An arginine on a helix of the S23 ribosomal protein has three charged binder side chains gathered around it: two glutamates and a lysine. That protein is our target, and the binder is an 88-residue minibinder. Every structure and binding outcome here is a computed prediction, and none has been measured.

Here is the target: MDLAVESYEVTKDFPREEVYGLISQIRRAASSVPANIAEGHGRNATGSYVQHLKIAQGSLKELETHFILSSRLGFVSKDRIHVVMATSEEIGKMLRSLIRSLQEERNGRTT

And here is the starting binder: MSMKEKAKKVIIEEIDKLLEEIKTEDDLEELADKLKAKLKVFINTLEEIDPEKFKKLFEKPDEFDDASPPERIEGYEKILKAIKKLLQ

Structure prediction before any mutation:
């Protein structure tokens, strides 16, 4: 939620025509994270949940890469993306921990 | 230097950093996940810059999803090198 909103706000400041692909890719990646977390939510299908969480992880890493590239190209300052990058890192830690925990539960449930 | 050429140069520099990380990283699954994500971004960006040249990359990162982490890394490394060659 906050990640997608902040990513949208940051990309409003991007140059339009020269970075069209970056804006849409950032917004797509930022939307994909909460969508996959929500889609995977369901205890009866733990394997599917882990798959969606891993997709969300990938989207986070893509989002971070888009912002780094945008910063290196001069479309946005490092200070402007600092908050969204910190939010992405926190979500990444949460996803890694949740995936590990679910994989341990799966191993213990003998399914 | 045009913005397109600057983007290509930045991508080359990022690829060089990743090729060095491959030599030292010991968490192979995390490295594979990182390489996949960065490759997808680089490819999408390059396809926006020069679609004629870069839509011909036949080895997409998703093709390695079923491989082991070492095999994924090997495949991604090959793609990184191929992109760098096309940019030079």
């Amino acid at each position: 939620m906050d990640l997608a909103v902040e990513s949208y706000e940051v990309t409003k400041d991007f140059p339009r025509e020269e970075v069209y692909g970056l804006i849409s890719q950032i917004r797509r990646a930022a939307s994909s994270v909460p969508a996959n977390i929500a889609e995977g939510h369901g205890r009866n299908a733990t394997g599917s949940y882990v798959q969606h969480l891993k997709i969300a992880q990938g989207s986070l890493k893509e989002l971070e890469t888009h912002f780094i590239l945008s910063s290196r190209l001069g479309f946005v300052s490092k200070d402007r993306i600092h908050v969204v990058m910190a939010t992405s890192e926190e979500i990444g830690k949460m996803l890694r921990s949740l995936i590990r925990s679910l994989q341990e539960e799966r191993n213990g449930r003998t399914t | 230097m045009s913005m397109k050429e600057k983007a290509k140069k930045v991508i080359i520099e990022e690829i060089d950093k990743l090729l060095e990380e491959i030599k030292t990283e010991d968490d192979l699954e995390e490295l594979a996940d990182k390489l996949k994500a960065k490759l997808k971004v680089f490819i999408n960006t390059l396809e926006e810059i020069d679609p004629e040249k870069f839509k011909k990359l036949f080895e997409k990162p998703d093709e390695f999803d079923d491989a082991s982490p070492p095999e994924r890394i090997e495949g991604y490394e090959k793609i990184l090198k191929a992109i760098k060659k096309l940019l030079q």

The arginine is target R72, and its neighbours are E13, E14 and K17 on the binder's first helix. That helix also lays M3, K6, A7 and V10 against target L73. On the second helix, E29 pairs with target K54, E30 with target K61 and R96, and K40 with target E62, while A37, K38, V41 and T45 follow the target helix from K61 to L69. Each design is made from the best so far, which we'll call the incumbent.

We begin with K6Y+V41T against the starting binder, and the prediction is far worse. Binder Y6 keeps the lysine's contact with target L73 and hydrogen-bonds to the backbone of R72. Binder T41 gives up target E62 but hydrogen-bonds to H66, and binder V10 leaves target L69. The lost packing may matter, though these contacts hardly explain so large a drop.

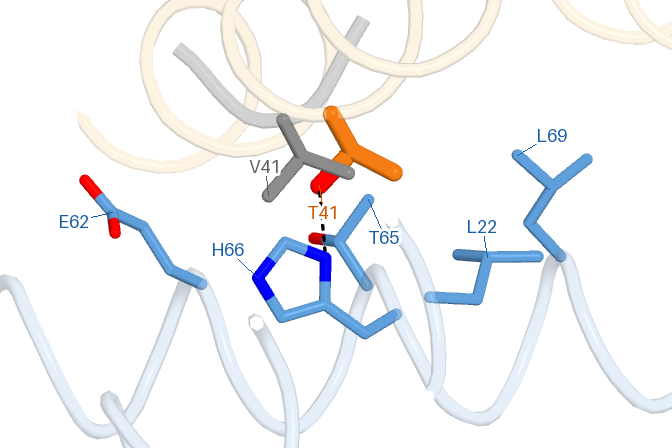
V41T, with the old side chain in gray, the new one in orange, and target residues including E62, T65 and H66 in blue. Here and below, any dashes link polar atoms that lie close in one sampled model; some don't hold up in repeat predictions, and the text doesn't count them.

Binding is next modelled for K6M+K34Y+K38Y, and it suffers badly. The three binder lysines originally meet target L73, K61 and T65 respectively, K34 only faintly. The variant cannot be placed reliably on the target, so we have no new contacts to explain the result.

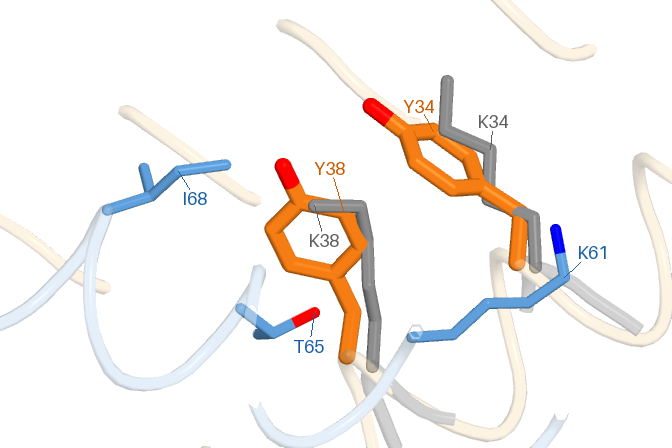
K38Y+K34Y beside target K61, T65 and I68.

Put simply, V10I+T45V is predicted to make the binder stick more tightly. On the first helix, I10 holds target R72 and L73 but releases L69. On the second, position 45 moves from target L69 to Y20, in a loop. Valine plausibly suits that aromatic ring better than polar threonine would, although either mutation could be responsible. Both go forward in the new incumbent.

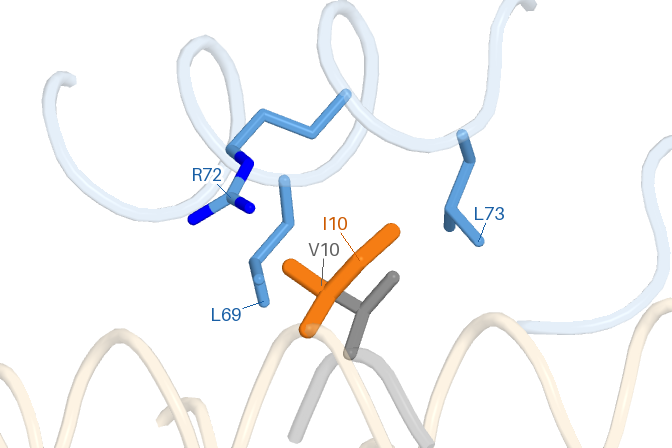
V10I with target L69, R72 and L73.

The computed verdict on E30L+K38H is a large setback. Binder H38 packs against target T65 and hydrogen-bonds to it, as the lysine does. Binder E30, however, has a salt bridge to target K61 and rests against R96, whereas leucine only grazes K61. Removing an acid from between two positive side chains looks the likelier cost.

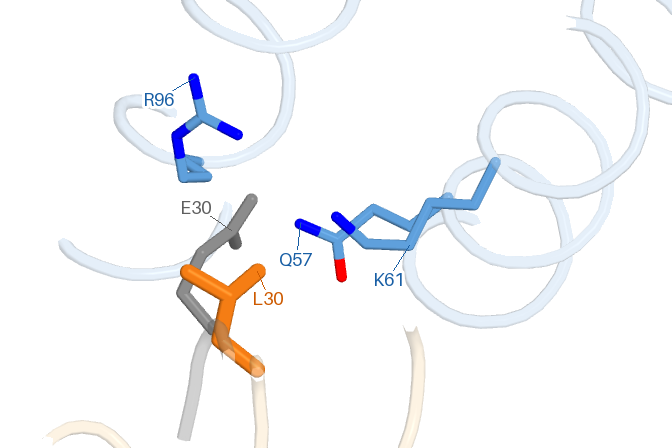
E30L with target Q57, K61 and R96.

Modelling places I10V+K38H+N44Q below the incumbent. Binder V10 trades target L73 for L69, H38 again preserves the contacts with target T65, and Q44 reaches target Q25, which the shorter asparagine only brushes. Nothing here identifies a clear culprit, and we keep none of the three.

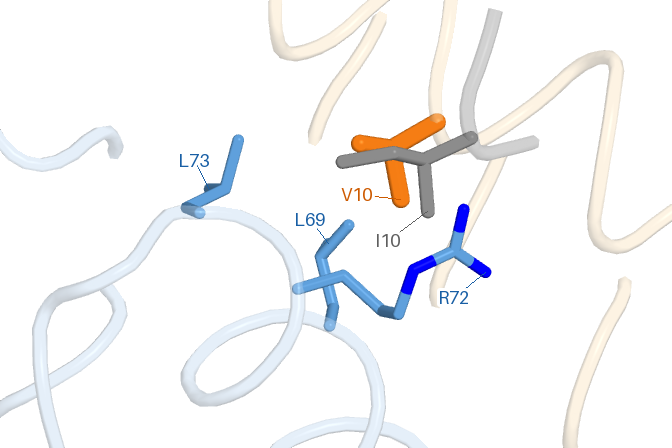
I10V beside target L69, R72 and L73.

Now E30D+K38S+V41S+N44Q versus the incumbent: predicted better. All four lie on the binder's second helix. D30 retains the salt bridge to target K61, while S38 nearly lets go of target T65. S41 exchanges valine's packing on target E62 and H66 for a hydrogen bond to H66, and Q44 hydrogen-bonds to target Q25. Elsewhere, binder E29 pairs with target K54 and binder V45 gains target L22. Polar side chains may fit this polar stretch well, but the credit belongs to the set, and all four are carried forward.

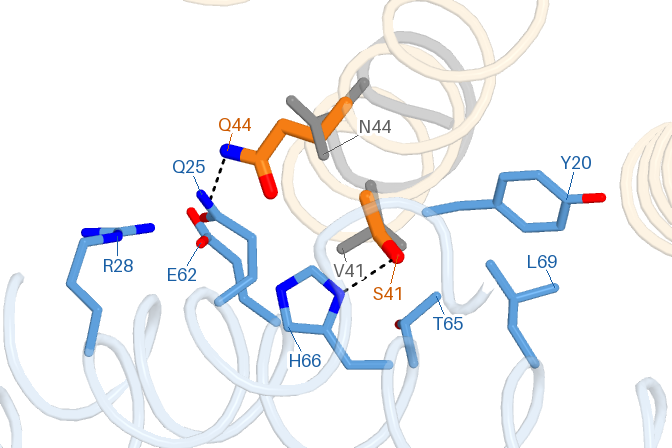
V41S+N44Q with target residues including Q25, E62, T65 and H66.

We evaluate F42I+Q44E, which hurts predicted binding severely. Binder F42 lies across target T65 and L69, while isoleucine makes no lasting contact. Binder E44 abandons glutamine's hydrogen bond to target Q25 for a salt bridge with R28, and binder K4 loses its backbone hydrogen bond to target Y20. Apparently a new charge pair cannot repay those losses.

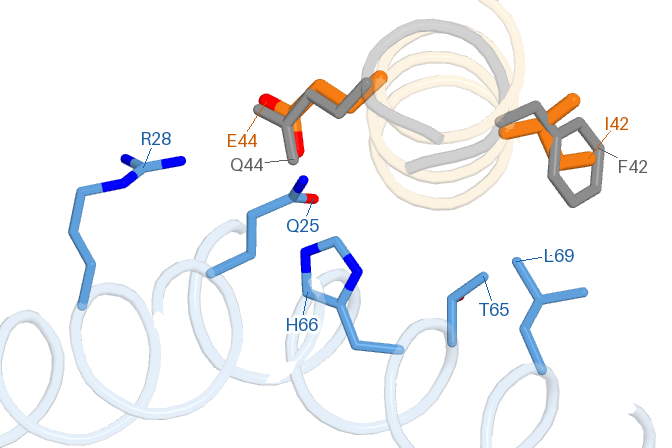
Q44E+F42I with target Q25, R28, T65, H66 and L69.

In plain terms, K4E+A67L+A82E is expected to leave the binder sticking about as before. Binder positions 67, in a loop, and 82, on the fourth helix, have no steady partner on the target either way. Position 4 goes from packing and a backbone hydrogen bond with target Y20 to a glancing touch, with no evident net cost. The incumbent stays.

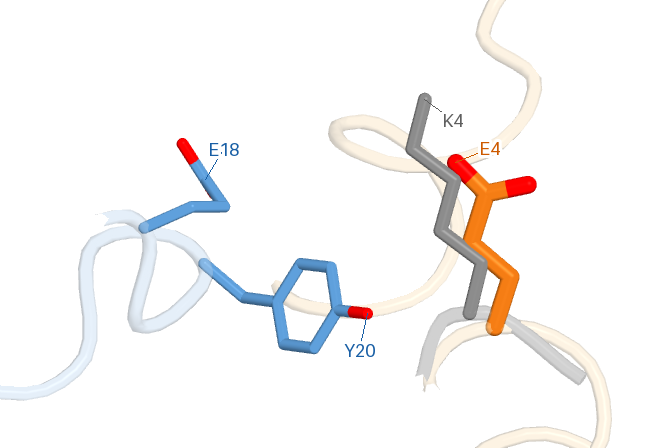
K4E near target E18 and Y20.

For K4D+L28Y+D33V, the summary is a predicted improvement. Binder D4 keeps the backbone hydrogen bond to target Y20 and adds a second hydrogen bond, while binder M3 and A7 also gain contacts with that tyrosine. On the second helix, position 33 shifts from target K61 to Q57, position 28 remains out of contact, and D30 loses its bridge to target K61. The fuller grip on the tyrosine is a plausible reason, though no mutation is tested alone. This becomes the incumbent.

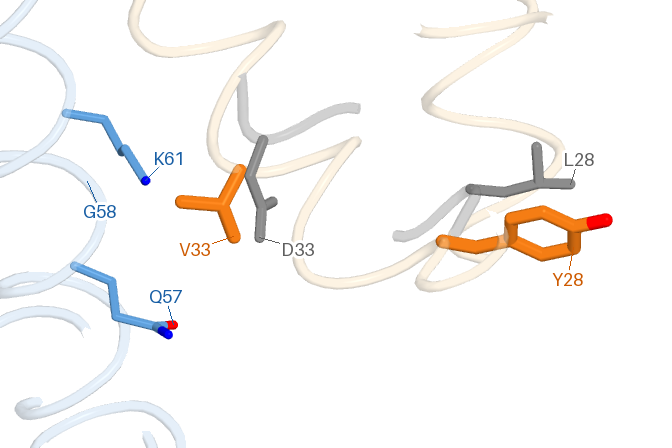
D33V+L28Y with target Q57, G58 and K61.

The prediction for D4T+I10W falls far below the incumbent. Binder T4 loses both hydrogen bonds to target Y20. The bulky W10 reaches target I68 and L69 but leaves L73, and binder F42 comes off target L69. Tryptophan may be displacing useful packing just as the hold on the loop weakens.

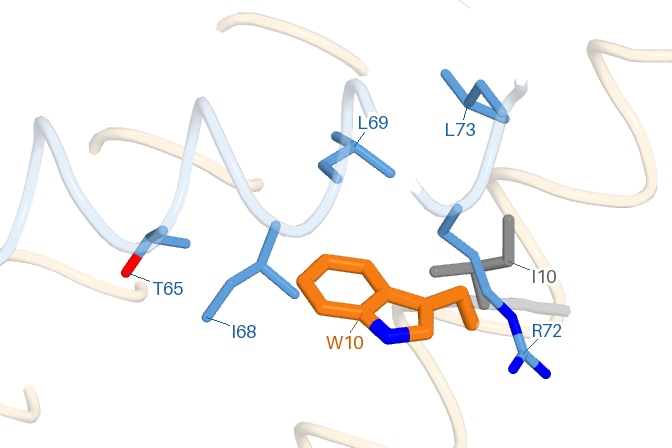
I10W among target T65, I68, L69, R72 and L73.

Set against the incumbent, A7E+E48Q+I49L computes as far worse. All three original binder residues touch target Y20, and none of their replacements does. E7 turns to target L73, Q48 hydrogen-bonds to the backbone of target G21, and L49 skims target L73 and F75. Binder M3 loses the tyrosine too, so dismantling this cluster probably outweighs the hydrogen bonds gained.

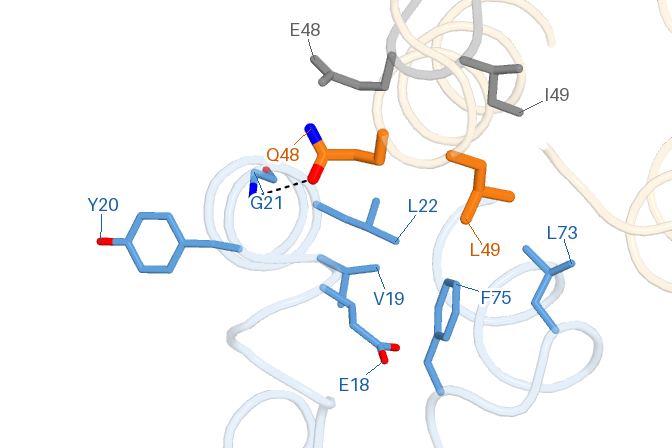
E48Q+I49L with target residues including Y20, G21, L73 and F75.

When we evaluate I10V+D30E+V33D+S41V, it neither helps nor hurts modelled binding. These are four returns to starting residues. Binder V10 adds target L69, E30 bridges target K61 as well as R96, and D33 returns to target K61. V41 swaps the hydrogen bond to target H66 for packing, while binder F42 loses its contacts. The exchanges seem to balance, and the incumbent is retained.

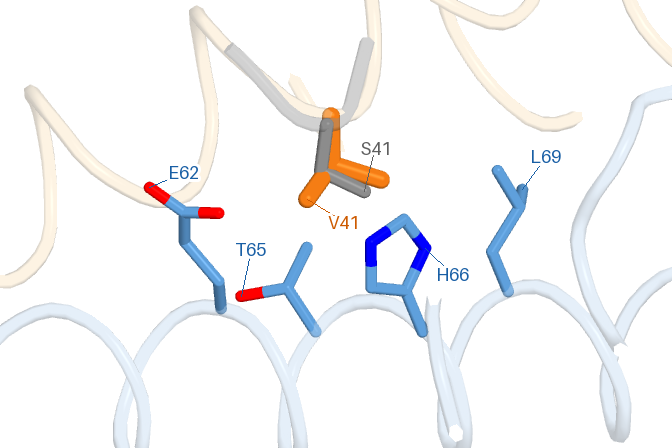
S41V with target E62, T65, H66 and L69.

Simply stated, E13W+S38T+E48M is predicted to make the binder stick much less tightly. Binder W13 rests on target R72 but cannot supply glutamate's salt bridge. Position 38 still scarcely meets target T65. M48 stays on target Y20, yet binder M3 loses its hydrogen bond there and A7 its packing. Either the lost charge pair or the disturbed cluster could be responsible.

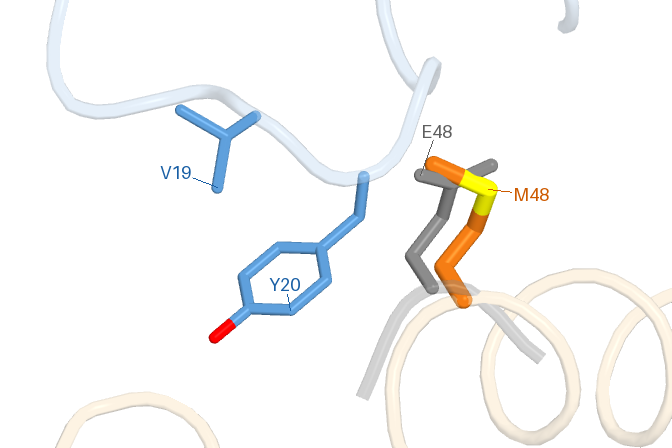
E48M beside target V19 and Y20.

The outcome computed for E14A+A37V+Q44E is a major setback. In the incumbent, E14 pairs with target R72, A37 sits against target K61 and E62, and Q44 meets target Q25. No dependable arrangement emerges for the variant, so lost charge pairing or crowding by valine remains conjecture.

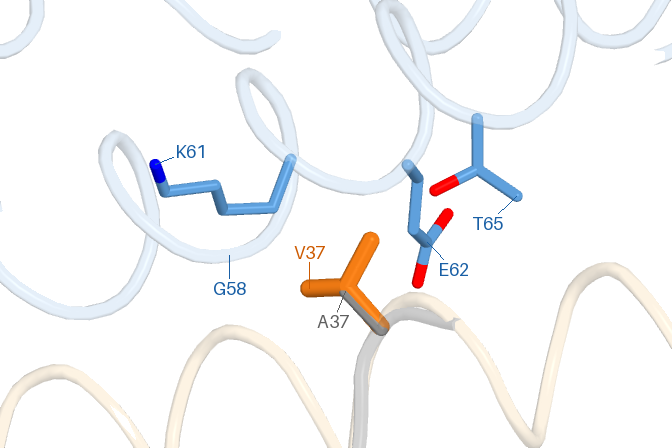
A37V, laid onto the earlier design's pose, with target G58, K61, E62 and T65.

Modelling ranks K6R+A7V+E13R far beneath the incumbent. Binder R13 puts a positive charge beside target R72, where glutamate offers a salt bridge, and repulsion is a natural suspect. But binder R6 also loosens its contact with target L73, V7 spans target Y20 and L73, and M3 loses its hydrogen bond to the tyrosine.

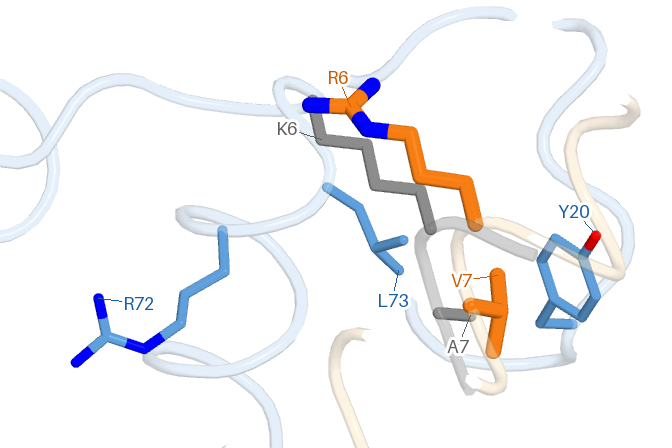
A7V+K6R with target Y20, R72 and L73.

Next, E13N+E29Q compared with the incumbent: predicted worse. Two binder acids, one on each interface helix, become neutral amides. Their salt bridges to target R72 and K54 disappear, and neither amide finds a steady partner. This suggests that polarity cannot stand in for charge at one or both positions.

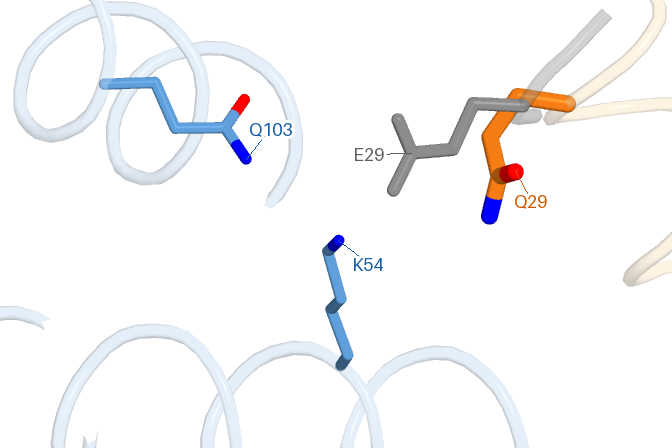
E29Q with target K54 and Q103.

Binding is computed for A7Q+E29A+S41A+E48L, and it drops sharply. Binder Q7 leaves target Y20 for L73, and binder L48 leaves it for target V19 and L22. A29 cannot pair with target K54, and A41 lacks the hydroxyl that bonds to target H66. The whole binder shifts, with M3 losing target Y20 and F75, so blame is hard to assign.

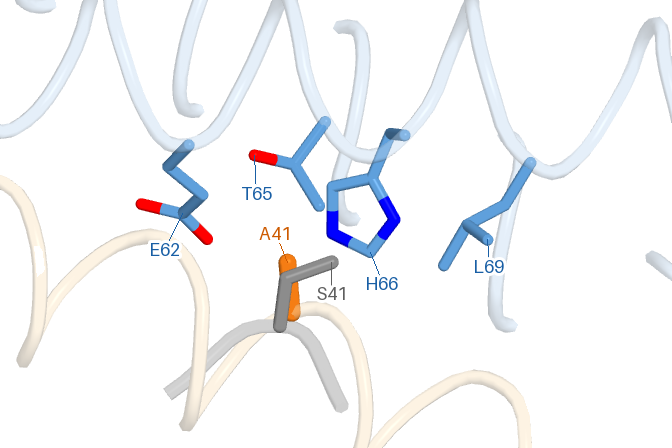
S41A beside target E62, T65, H66 and L69.

In short, E13A+E14D+D30S is expected to loosen the binder's hold greatly. Binder D14 still pairs with target R72, but A13 hardly reaches it, and S30 gives up aspartate's salt bridge to target R96. Binder F42 also loses its packing. One surviving charge pair out of these three seems insufficient.

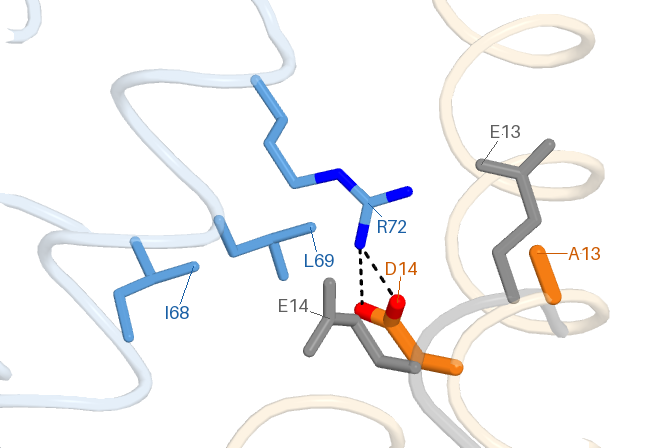
E14D+E13A with target I68, L69 and R72.

Our summary for D4L+D27W+E29D is a predicted setback. Binder L4 forfeits the hydrogen bonds to target Y20, and neighbouring M3 loses its own. Position 27, in a binder loop, stays clear of the target. D29 keeps its charge yet loses target K54, perhaps because aspartate is one carbon shorter than glutamate. The incumbent stands.

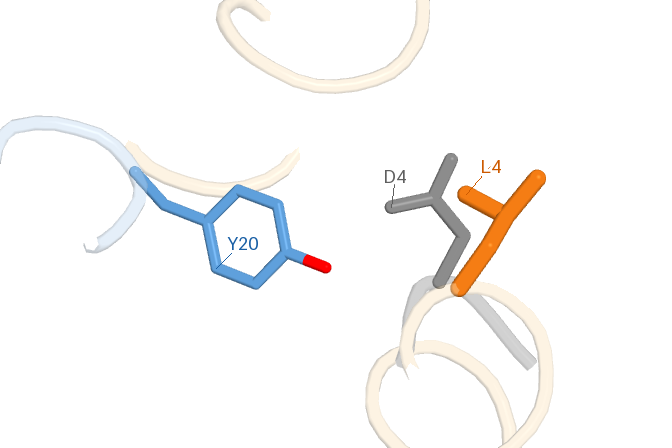
D4L beside target Y20.

The best design overall therefore combines V10I+T45V, E30D+K38S+V41S+N44Q and K4D+L28Y+D33V. It is predicted to bind far better than the start, and its interface is modelled with confidence.

Its sequence is: MSMDEKAKKIIIEEIDKLLEEIKTEDDYEDLAVKLKASLKSFIQVLEEIDPEKFKKLFEKPDEFDDASPPERIEGYEKILKAIKKLLQ

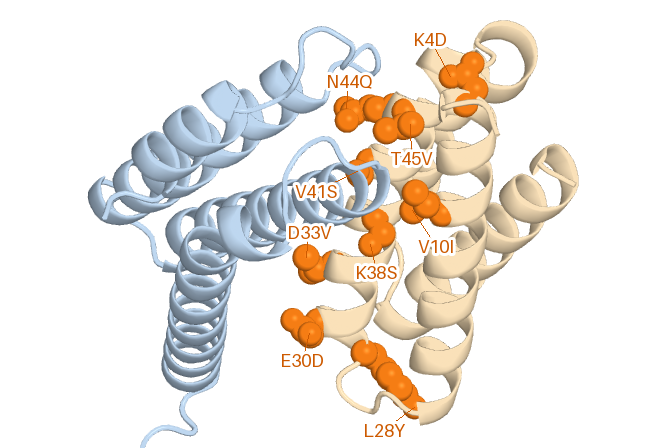
The whole final complex, with the target in pale blue, the binder in pale orange, and side chains that differ from the start as orange spheres.

So what does this target want? Since the mutations come in groups, our reading of each position is an inference. The predictions favor surrounding target Y20, with hydrogen bonds from binder D4 and the backbone at M3, a small alanine at 7, and packing from V45, E48 and I49. They also favor acids facing the target's positive side chains: binder E13 and E14 for R72, a full-length glutamate at 29 for K54, and either acid at 30 for R96.

Between those anchors, they favor a modest hydrophobic residue, isoleucine or valine, at binder position 10 against target L73, phenylalanine at 42 near target T65 and L69, and neutral glutamine at 44 beside target Q25. At binder position 41, either serine's hydrogen bond to target H66 or valine's packing can serve.

The predictions go against designs that remove or reverse those acids, enlarge binder position 7, put aromatic rings at 10 or 38, or place glutamate at 44. They also tend to go against designs that pull binder residues away from the target's tyrosine, even when new contacts appear elsewhere.